Q: The target is the dihydrolipoyllysine-residue succinyltransferase component of the 2-oxoglutarate dehydrogenase complex, from Pseudomonadota.

Target sequence: MRVIGMRRRIAENMAAAKRHIPHFTYVDEIDVTALEAMRADLNAHRGERPKLTLLPLLIVAMCRTLPDFPMLNARYDDEAGVVTRAGRVHVGMATQTDAGLTVPVIRDAQDRNVWQLATEIARLAGAARASKLTPQELGGGTITVTSLGPLGGIATTPVINRPEVAIIGPNKIVERPVFRGDDIVRAKLMNLSISCDHRVVDGWDAASYVQALKTYLETPVLLFAD

Starting minibinder: MIRVLSARERRARGDAPASYELRLNDGTATVVVLPGPRSSRLFLAQRDRDGDVVRQAKASVPADFTQEDVVEAASRLLNQ

Modelled complex:
């Protein structure tokens, strides 16, 4: 069977990413118990607004943290050997469609609240499924998020969307007993993966960034505060 | 007994929700109030002196809440 159309573009892009980018992946566990409680409360009072998934909340956390980690919000030009750091956050949202994987871009994510993000996510997902994404909606990402939702595993090692240098994969949420001091309590735990271009990002950078994300995701009040 | 010694409103630019930084007799607390039609929803995170989060809680406040409403609700949550 010949590989043609969008599938061929995906195959070429993914092969180029693995050929050119020395990937490494860092994974850490995040206690999302408080975040899931806040998300449930927001959804109970959402009215006519789209239902909030984890993704809008994660994107707000990314936008709050990336200014301190500009090496992650960047593009690498393989031929020139040049890294370009972006001043704004344009989040690629890896989306599965009948025609294959596409990555519509949420532009200026740093300027949007969780409801605006949820609306844009729903709009872009709908446009992707209807094959109505514009070229402007498919380019110019600075970092990508990829999630399999309920099909998510314990941990993923996602392929970077070249020429970006990082991709974030929230994994599935599980409930487990955890120790809190001398007590055992129920917690909702989510592993978060980040794959990075090791030419641009070192292990310390990736680990430090995930710790910064963890602060926001474990203490969701901070997502809405200064 | 945890007591709120002072409160400072910290609103981000634009249409961000009201947020408050509370100084406590033992640590600090960050509070965010999310608007609702009949009541607003208050979320609180308490930090100890080392900066570690030791409590997260939520409460209702009036839709037209004041800083006094926030401090009173926070004080109740901090002493549960």

A: Every structure and outcome here is a computed prediction, not a laboratory measurement.

Q: What does the swap F43H do to binding?

A: Predicted binding becomes much weaker than for the starting design, our reference. Binder Phe43, on strand 4, rests against target Met38 and Asp41, whereas the histidine variant has no reliable placement. A smaller, more polar ring probably suits the greasy methionine poorly.

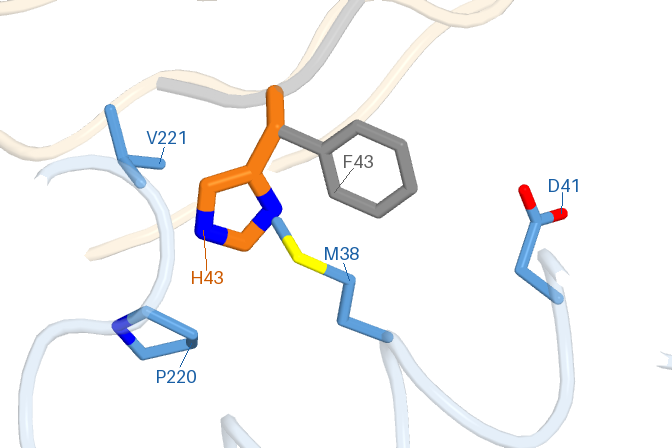
F43H laid onto the reference pose near target Met38 and Asp41, with the old side chain gray, the new one orange and target residues blue. These views use one predicted model apiece and draw its polar contacts as dashes; the text follows the consensus of the predictions, so the two can differ.

Q: How does L34R fare against the reference?

A: Far worse, by prediction. Binder Leu34, on strand 3, meets target Leu42, and with arginine the model cannot settle on a complex. A charge is likely unwelcome in this hydrophobic contact.

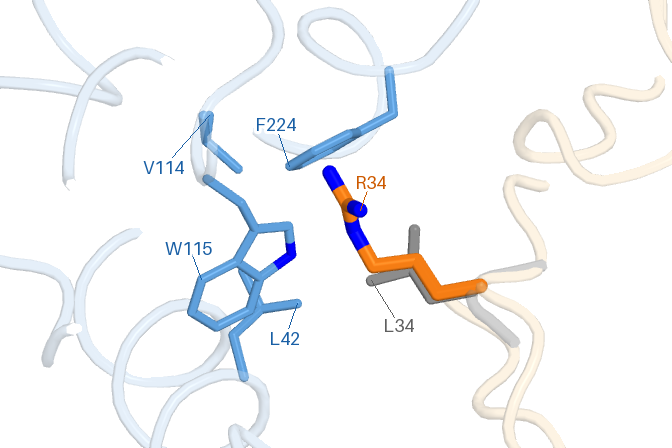
L34R laid onto the reference pose, with target Leu42, Trp115 and Phe224.

Q: Does V31E favor or disfavor complex formation?

A: It is predicted to disfavor it strongly. Binder Val31 only grazes target Val221, yet glutamate leaves no dependable pose. Strand side chains alternate direction, and its neighbors Thr30 and Val32 face the target, so Val31 may support the binder's core, where a charge would be costly.

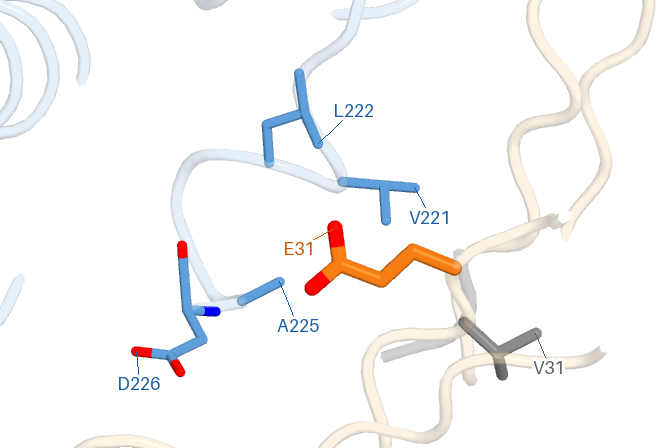
V31E laid onto the reference pose, with target Val221 and Leu222.

Q: What happens when the binder carries R10K+L34Q?

A: Modelled binding deteriorates sharply. In the reference, binder Arg10 forms a salt bridge with target Asp226 and Leu34 touches target Leu42; the variant has no trustworthy arrangement. Lysine keeps the charge while glutamine adds polarity to a greasy contact, making L34Q the likelier culprit, but this step cannot separate them.

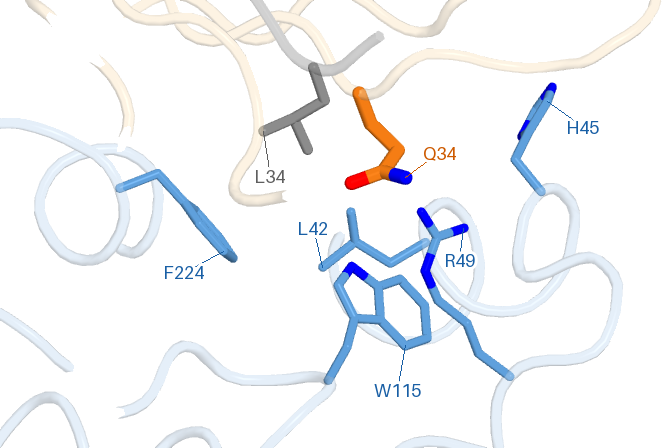
L34Q, with target Leu42, His45 and Phe224.

Q: Is M1P+F43Y tolerated without loss of affinity?

A: Yes, and predicted affinity even improves, so this becomes the reference. Binder position 1 makes no lasting target contact as either residue. Tyr43 keeps the contact with target Met38 and adds a hydrogen bond to Asp41. That bond could help, though neither swap can be credited alone.

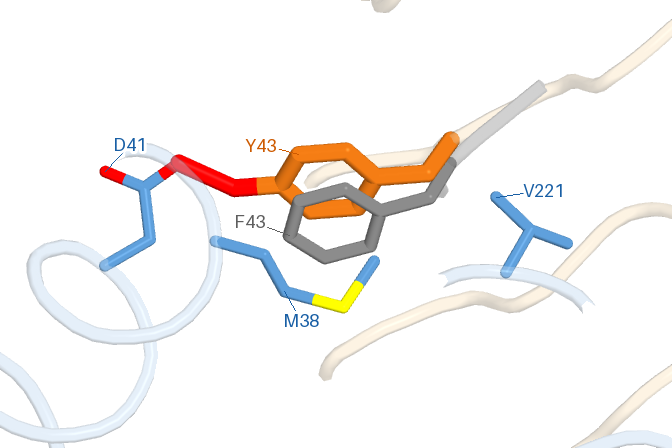
F43Y, with target Met38, Asp41 and Val221.

Q: Does T30F+Q56V help, hurt or make no difference?

A: It hurts badly in the prediction. Binder Thr30 lies against target Val221 and Leu222, while Gln56, on strand 5, touches target Thr219 and hydrogen-bonds to the Glu218 backbone. The variant cannot be placed with confidence. Phenylalanine may be too bulky, and valine's side chain cannot make that bond; either could be responsible.

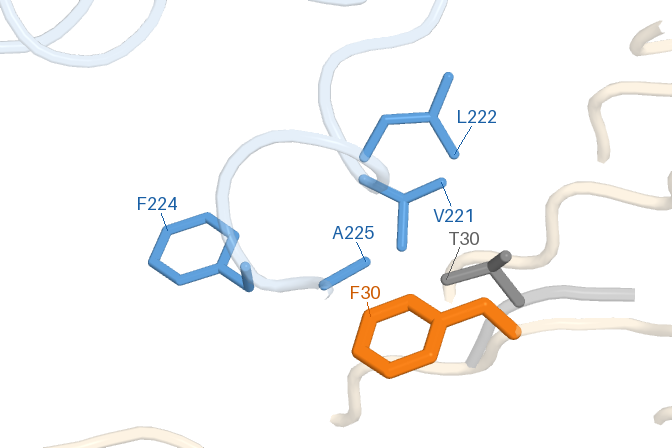
T30F, with target Val221, Leu222 and Phe224.

Q: What consequence does L44K have?

A: Binding is expected to become much weaker. Binder Leu44 merely brushes target Val221, but lysine leaves the complex uncertain. So slight a contact explains little; like Val31, this strand residue may be needed for the binder's own fold.

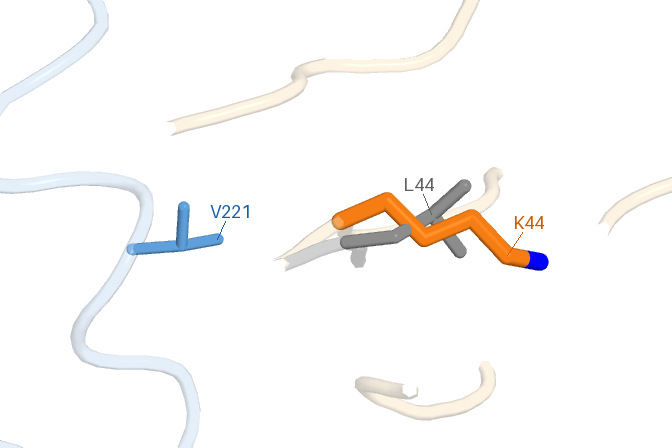
L44K, with target Val221.

Q: How does L34P compare with the reference?

A: It fares worse in the model. Binder Pro34 still reaches target Leu42 and now touches Asp41, while binder Tyr43 gains a hydrogen bond to the target's Ala37 backbone. These contacts don't explain the decline. Proline is nonpolar, which may be why a pose survives, but it could strain the strand.

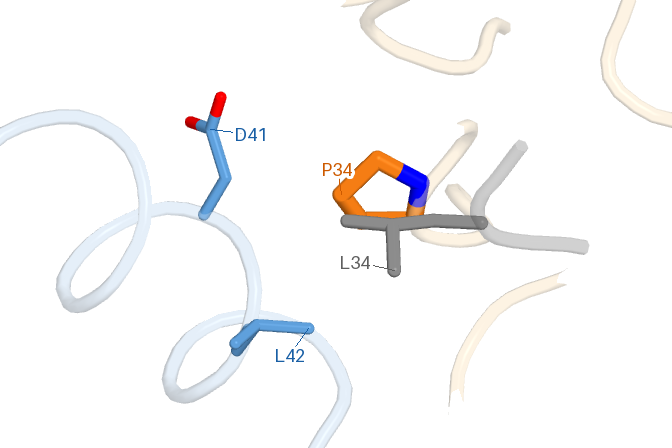
L34P, with target Asp41 and Leu42.

Q: Is complex formation favored by R11E+Y43F?

A: It is heavily disfavored, as computed. Binder Arg11 lightly touches target Asp226; Glu11 makes no lasting contact, and neighboring Arg10 stops resting on that aspartate. Phe43 still meets target Met38 and Asp41, without the hydrogen bond. Repulsion between Glu11 and Asp226 is plausible, though the swaps are not separated here.

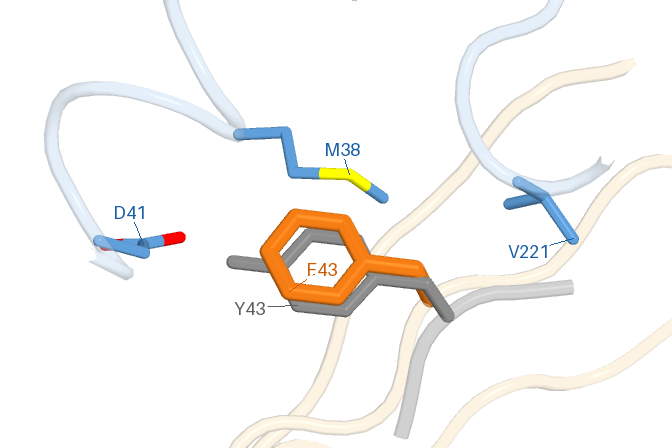
Y43F, with target Met38, Asp41 and Val221.

Q: What happens to binding with R13K?

A: Predicted binding stays about level, and the reference is unchanged. Arginine and lysine at this binder loop position both just skim target Asn113, so keeping the charge at so marginal a contact presumably changes little.

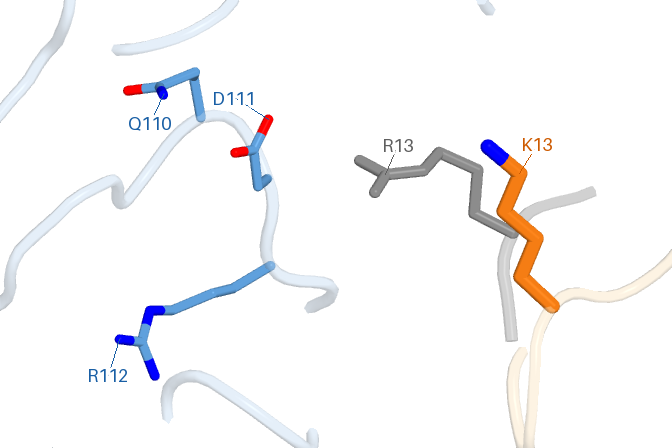
R13K, with target Gln110, Asp111 and Arg112.

Q: Is V31P tolerated?

A: No, much of the predicted affinity is lost. Binder position 31 gives up its faint contact with target Val221, the pose shifts, and binder Thr30 and Ala45 also lose Val221. Proline lacks a backbone amide hydrogen and probably distorts the sheet, again suggesting a structural role for Val31.

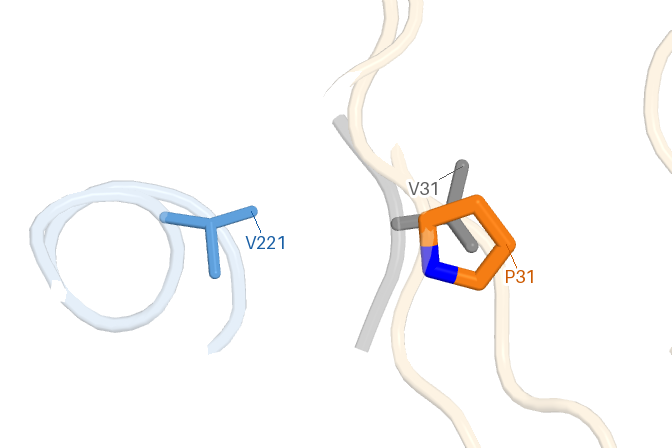
V31P, with target Val221.

Q: How would you rate P17L?

A: It helps greatly in the prediction and becomes the reference. Binder Pro17, on strand 2, touches target Phe224, whereas Leu17 has no persistent target contact. The gains lie in the preceding binder loop: Arg11 settles against target Asp226 with a backbone-to-backbone hydrogen bond, and Arg13 reaches target Arg64. Meanwhile, binder Arg10 comes away from Asp226 and Leu34 from Leu42. Removing proline's constraint may let the loop fit the target's C-terminal tail.

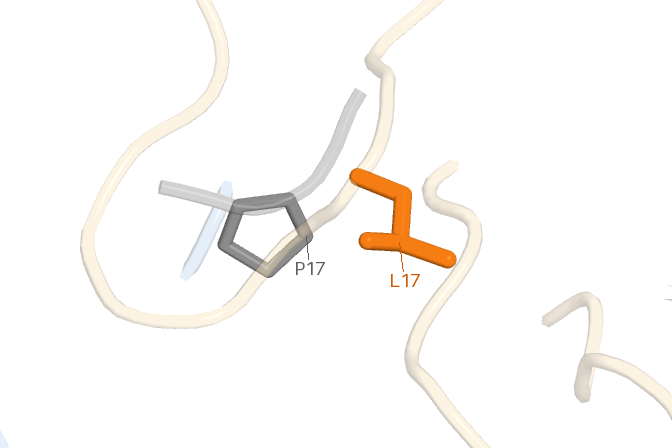
P17L, with the old binder laid onto the new pose and no target residue close enough to draw.

Q: What does R13W do to binding?

A: Computed binding becomes weaker. Binder Arg13 now lies against target Arg64, Phe224, Ala225 and Asp226, with a backbone hydrogen bond to Phe224 and a salt bridge to Asp226. Tryptophan keeps the packing and backbone bond but loses the salt bridge, which apparently outweighs any relief from removing a positive charge beside Arg64. Binder Asp15 also trades its hydrogen bond to target Trp115 for one to the Val114 backbone, and gains contact with Asn113 and Phe224.

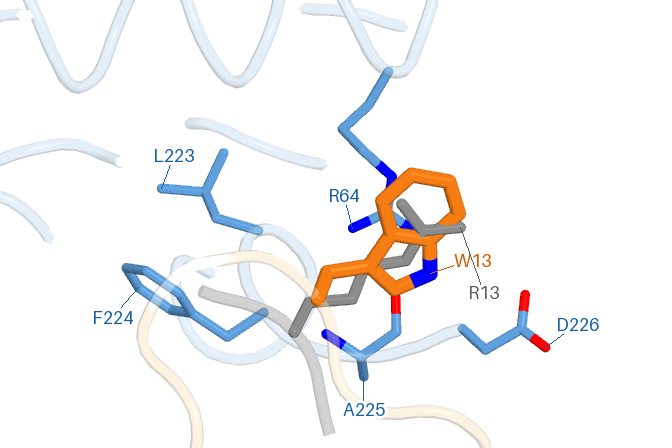
R13W, with target Arg64, Phe224, Ala225 and Asp226.

Q: How does Y43F fare on its own?

A: Better, by prediction, and it becomes the reference. Binder Phe43 forgoes the hydrogen bond to target Asp41 but touches Leu42 as well as Met38 and Asp41. Binder Leu34 regains target Leu42, Arg41 meets target His45, and Asp15 meets target Asn113. In this background, snug nonpolar contact seems worth more than the hydroxyl. That also casts suspicion on R11E in the earlier pair, although the background differed.

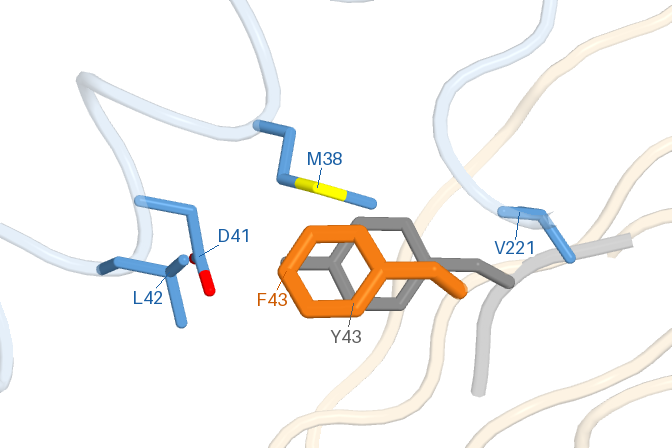
Y43F, with target Met38, Asp41 and Leu42.

Q: Does R13E favor or disfavor the complex?

A: The model strongly disfavors it. Binder Arg13's contacts with the target's tail give way to no credible pose. Glutamate might seem to suit target Arg64, but it would put a negative charge by Asp226, which appears to be the more important partner.

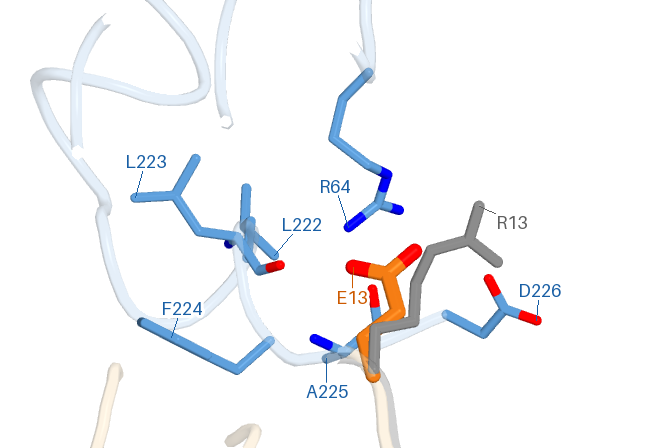
R13E laid onto the reference pose, with target Arg64, Phe224 and Asp226.

Q: What happens when the binder carries P37D?

A: Predicted binding deteriorates severely. Binder Pro37, in the loop between strands 3 and 4, sits against target His45. Asp37 holds no stable contact, and the binder adopts a different pose. Proline probably both shapes the turn and offers the histidine a nonpolar surface.

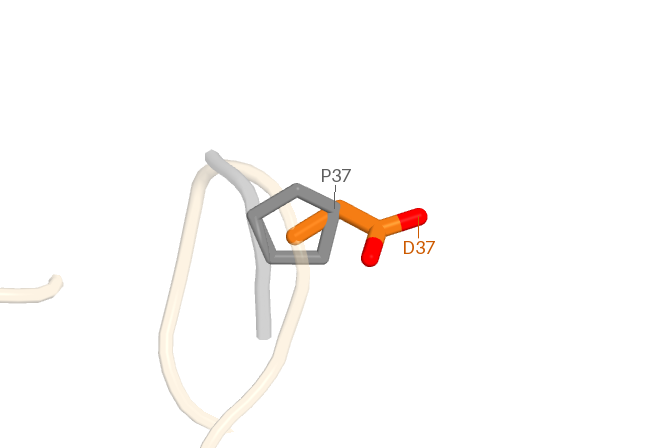
P37D, with the old binder laid onto the new pose and no target residue close enough to draw.

Q: Is S39D tolerated?

A: No, predicted affinity drops steeply. Binder Ser39 is only just in contact with target His45, and aspartate loses that touch. The pose shifts, pulling binder Arg11 from target Asp226 and Arg13 from Arg64. Added negative charge may sit badly near the helix carrying target Asp41, though the contacts don't establish the cause.

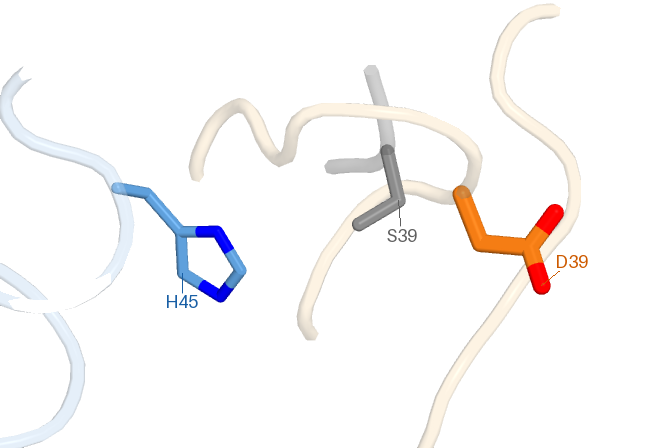
S39D, with target His45.

Q: Which design is best overall?

A: The one carrying M1P+P17L, with Phe43 restored. It is predicted to bind far better than the start, with a confidently modelled interface.

Final sequence: PIRVLSARERRARGDALASYELRLNDGTATVVVLPGPRSSRLFLAQRDRDGDVVRQAKASVPADFTQEDVVEAASRLLNQ

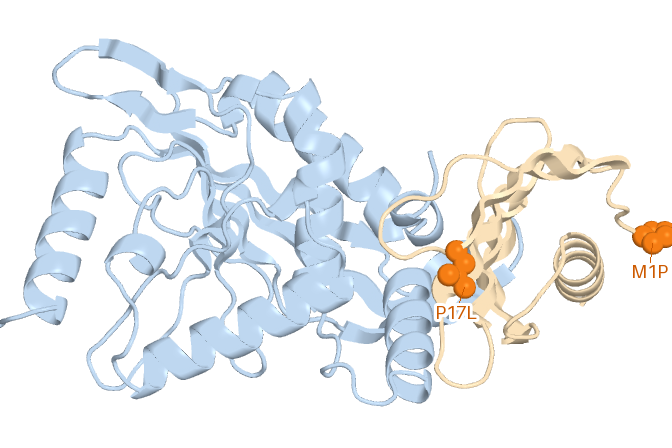
The final complex, with the target pale blue, the binder pale orange and side chains that differ from the start as orange spheres.

Q: What does this target want from a binder?

A: The predictions favor a largely nonpolar sheet face: binder Phe43 against target Met38 and Leu42, Leu34 against Leu42 and Phe224, and compact Thr30, Val32 and Ala45 around Val221. Polar contacts border it, with binder Arg41 and Lys58 pairing with target Asp41, and Gln56 bonding to the Glu218 backbone, though none of these was varied alone.

They also favor a positive binder loop along the target's tail, with Arg11 and Arg13 at Asp226, and Asp15 bonding to target Trp115. Leucine rather than proline at binder position 17 seems to permit that fit, while Pro37 suits target His45.

In the binder, the predictions argue against histidine at 43, charge or proline at 31 and 34, lysine at 44, and acidic residues at 13, 37, 39 and probably 11. Even residues that hardly meet the target can matter, probably because they hold the contacting ones in place.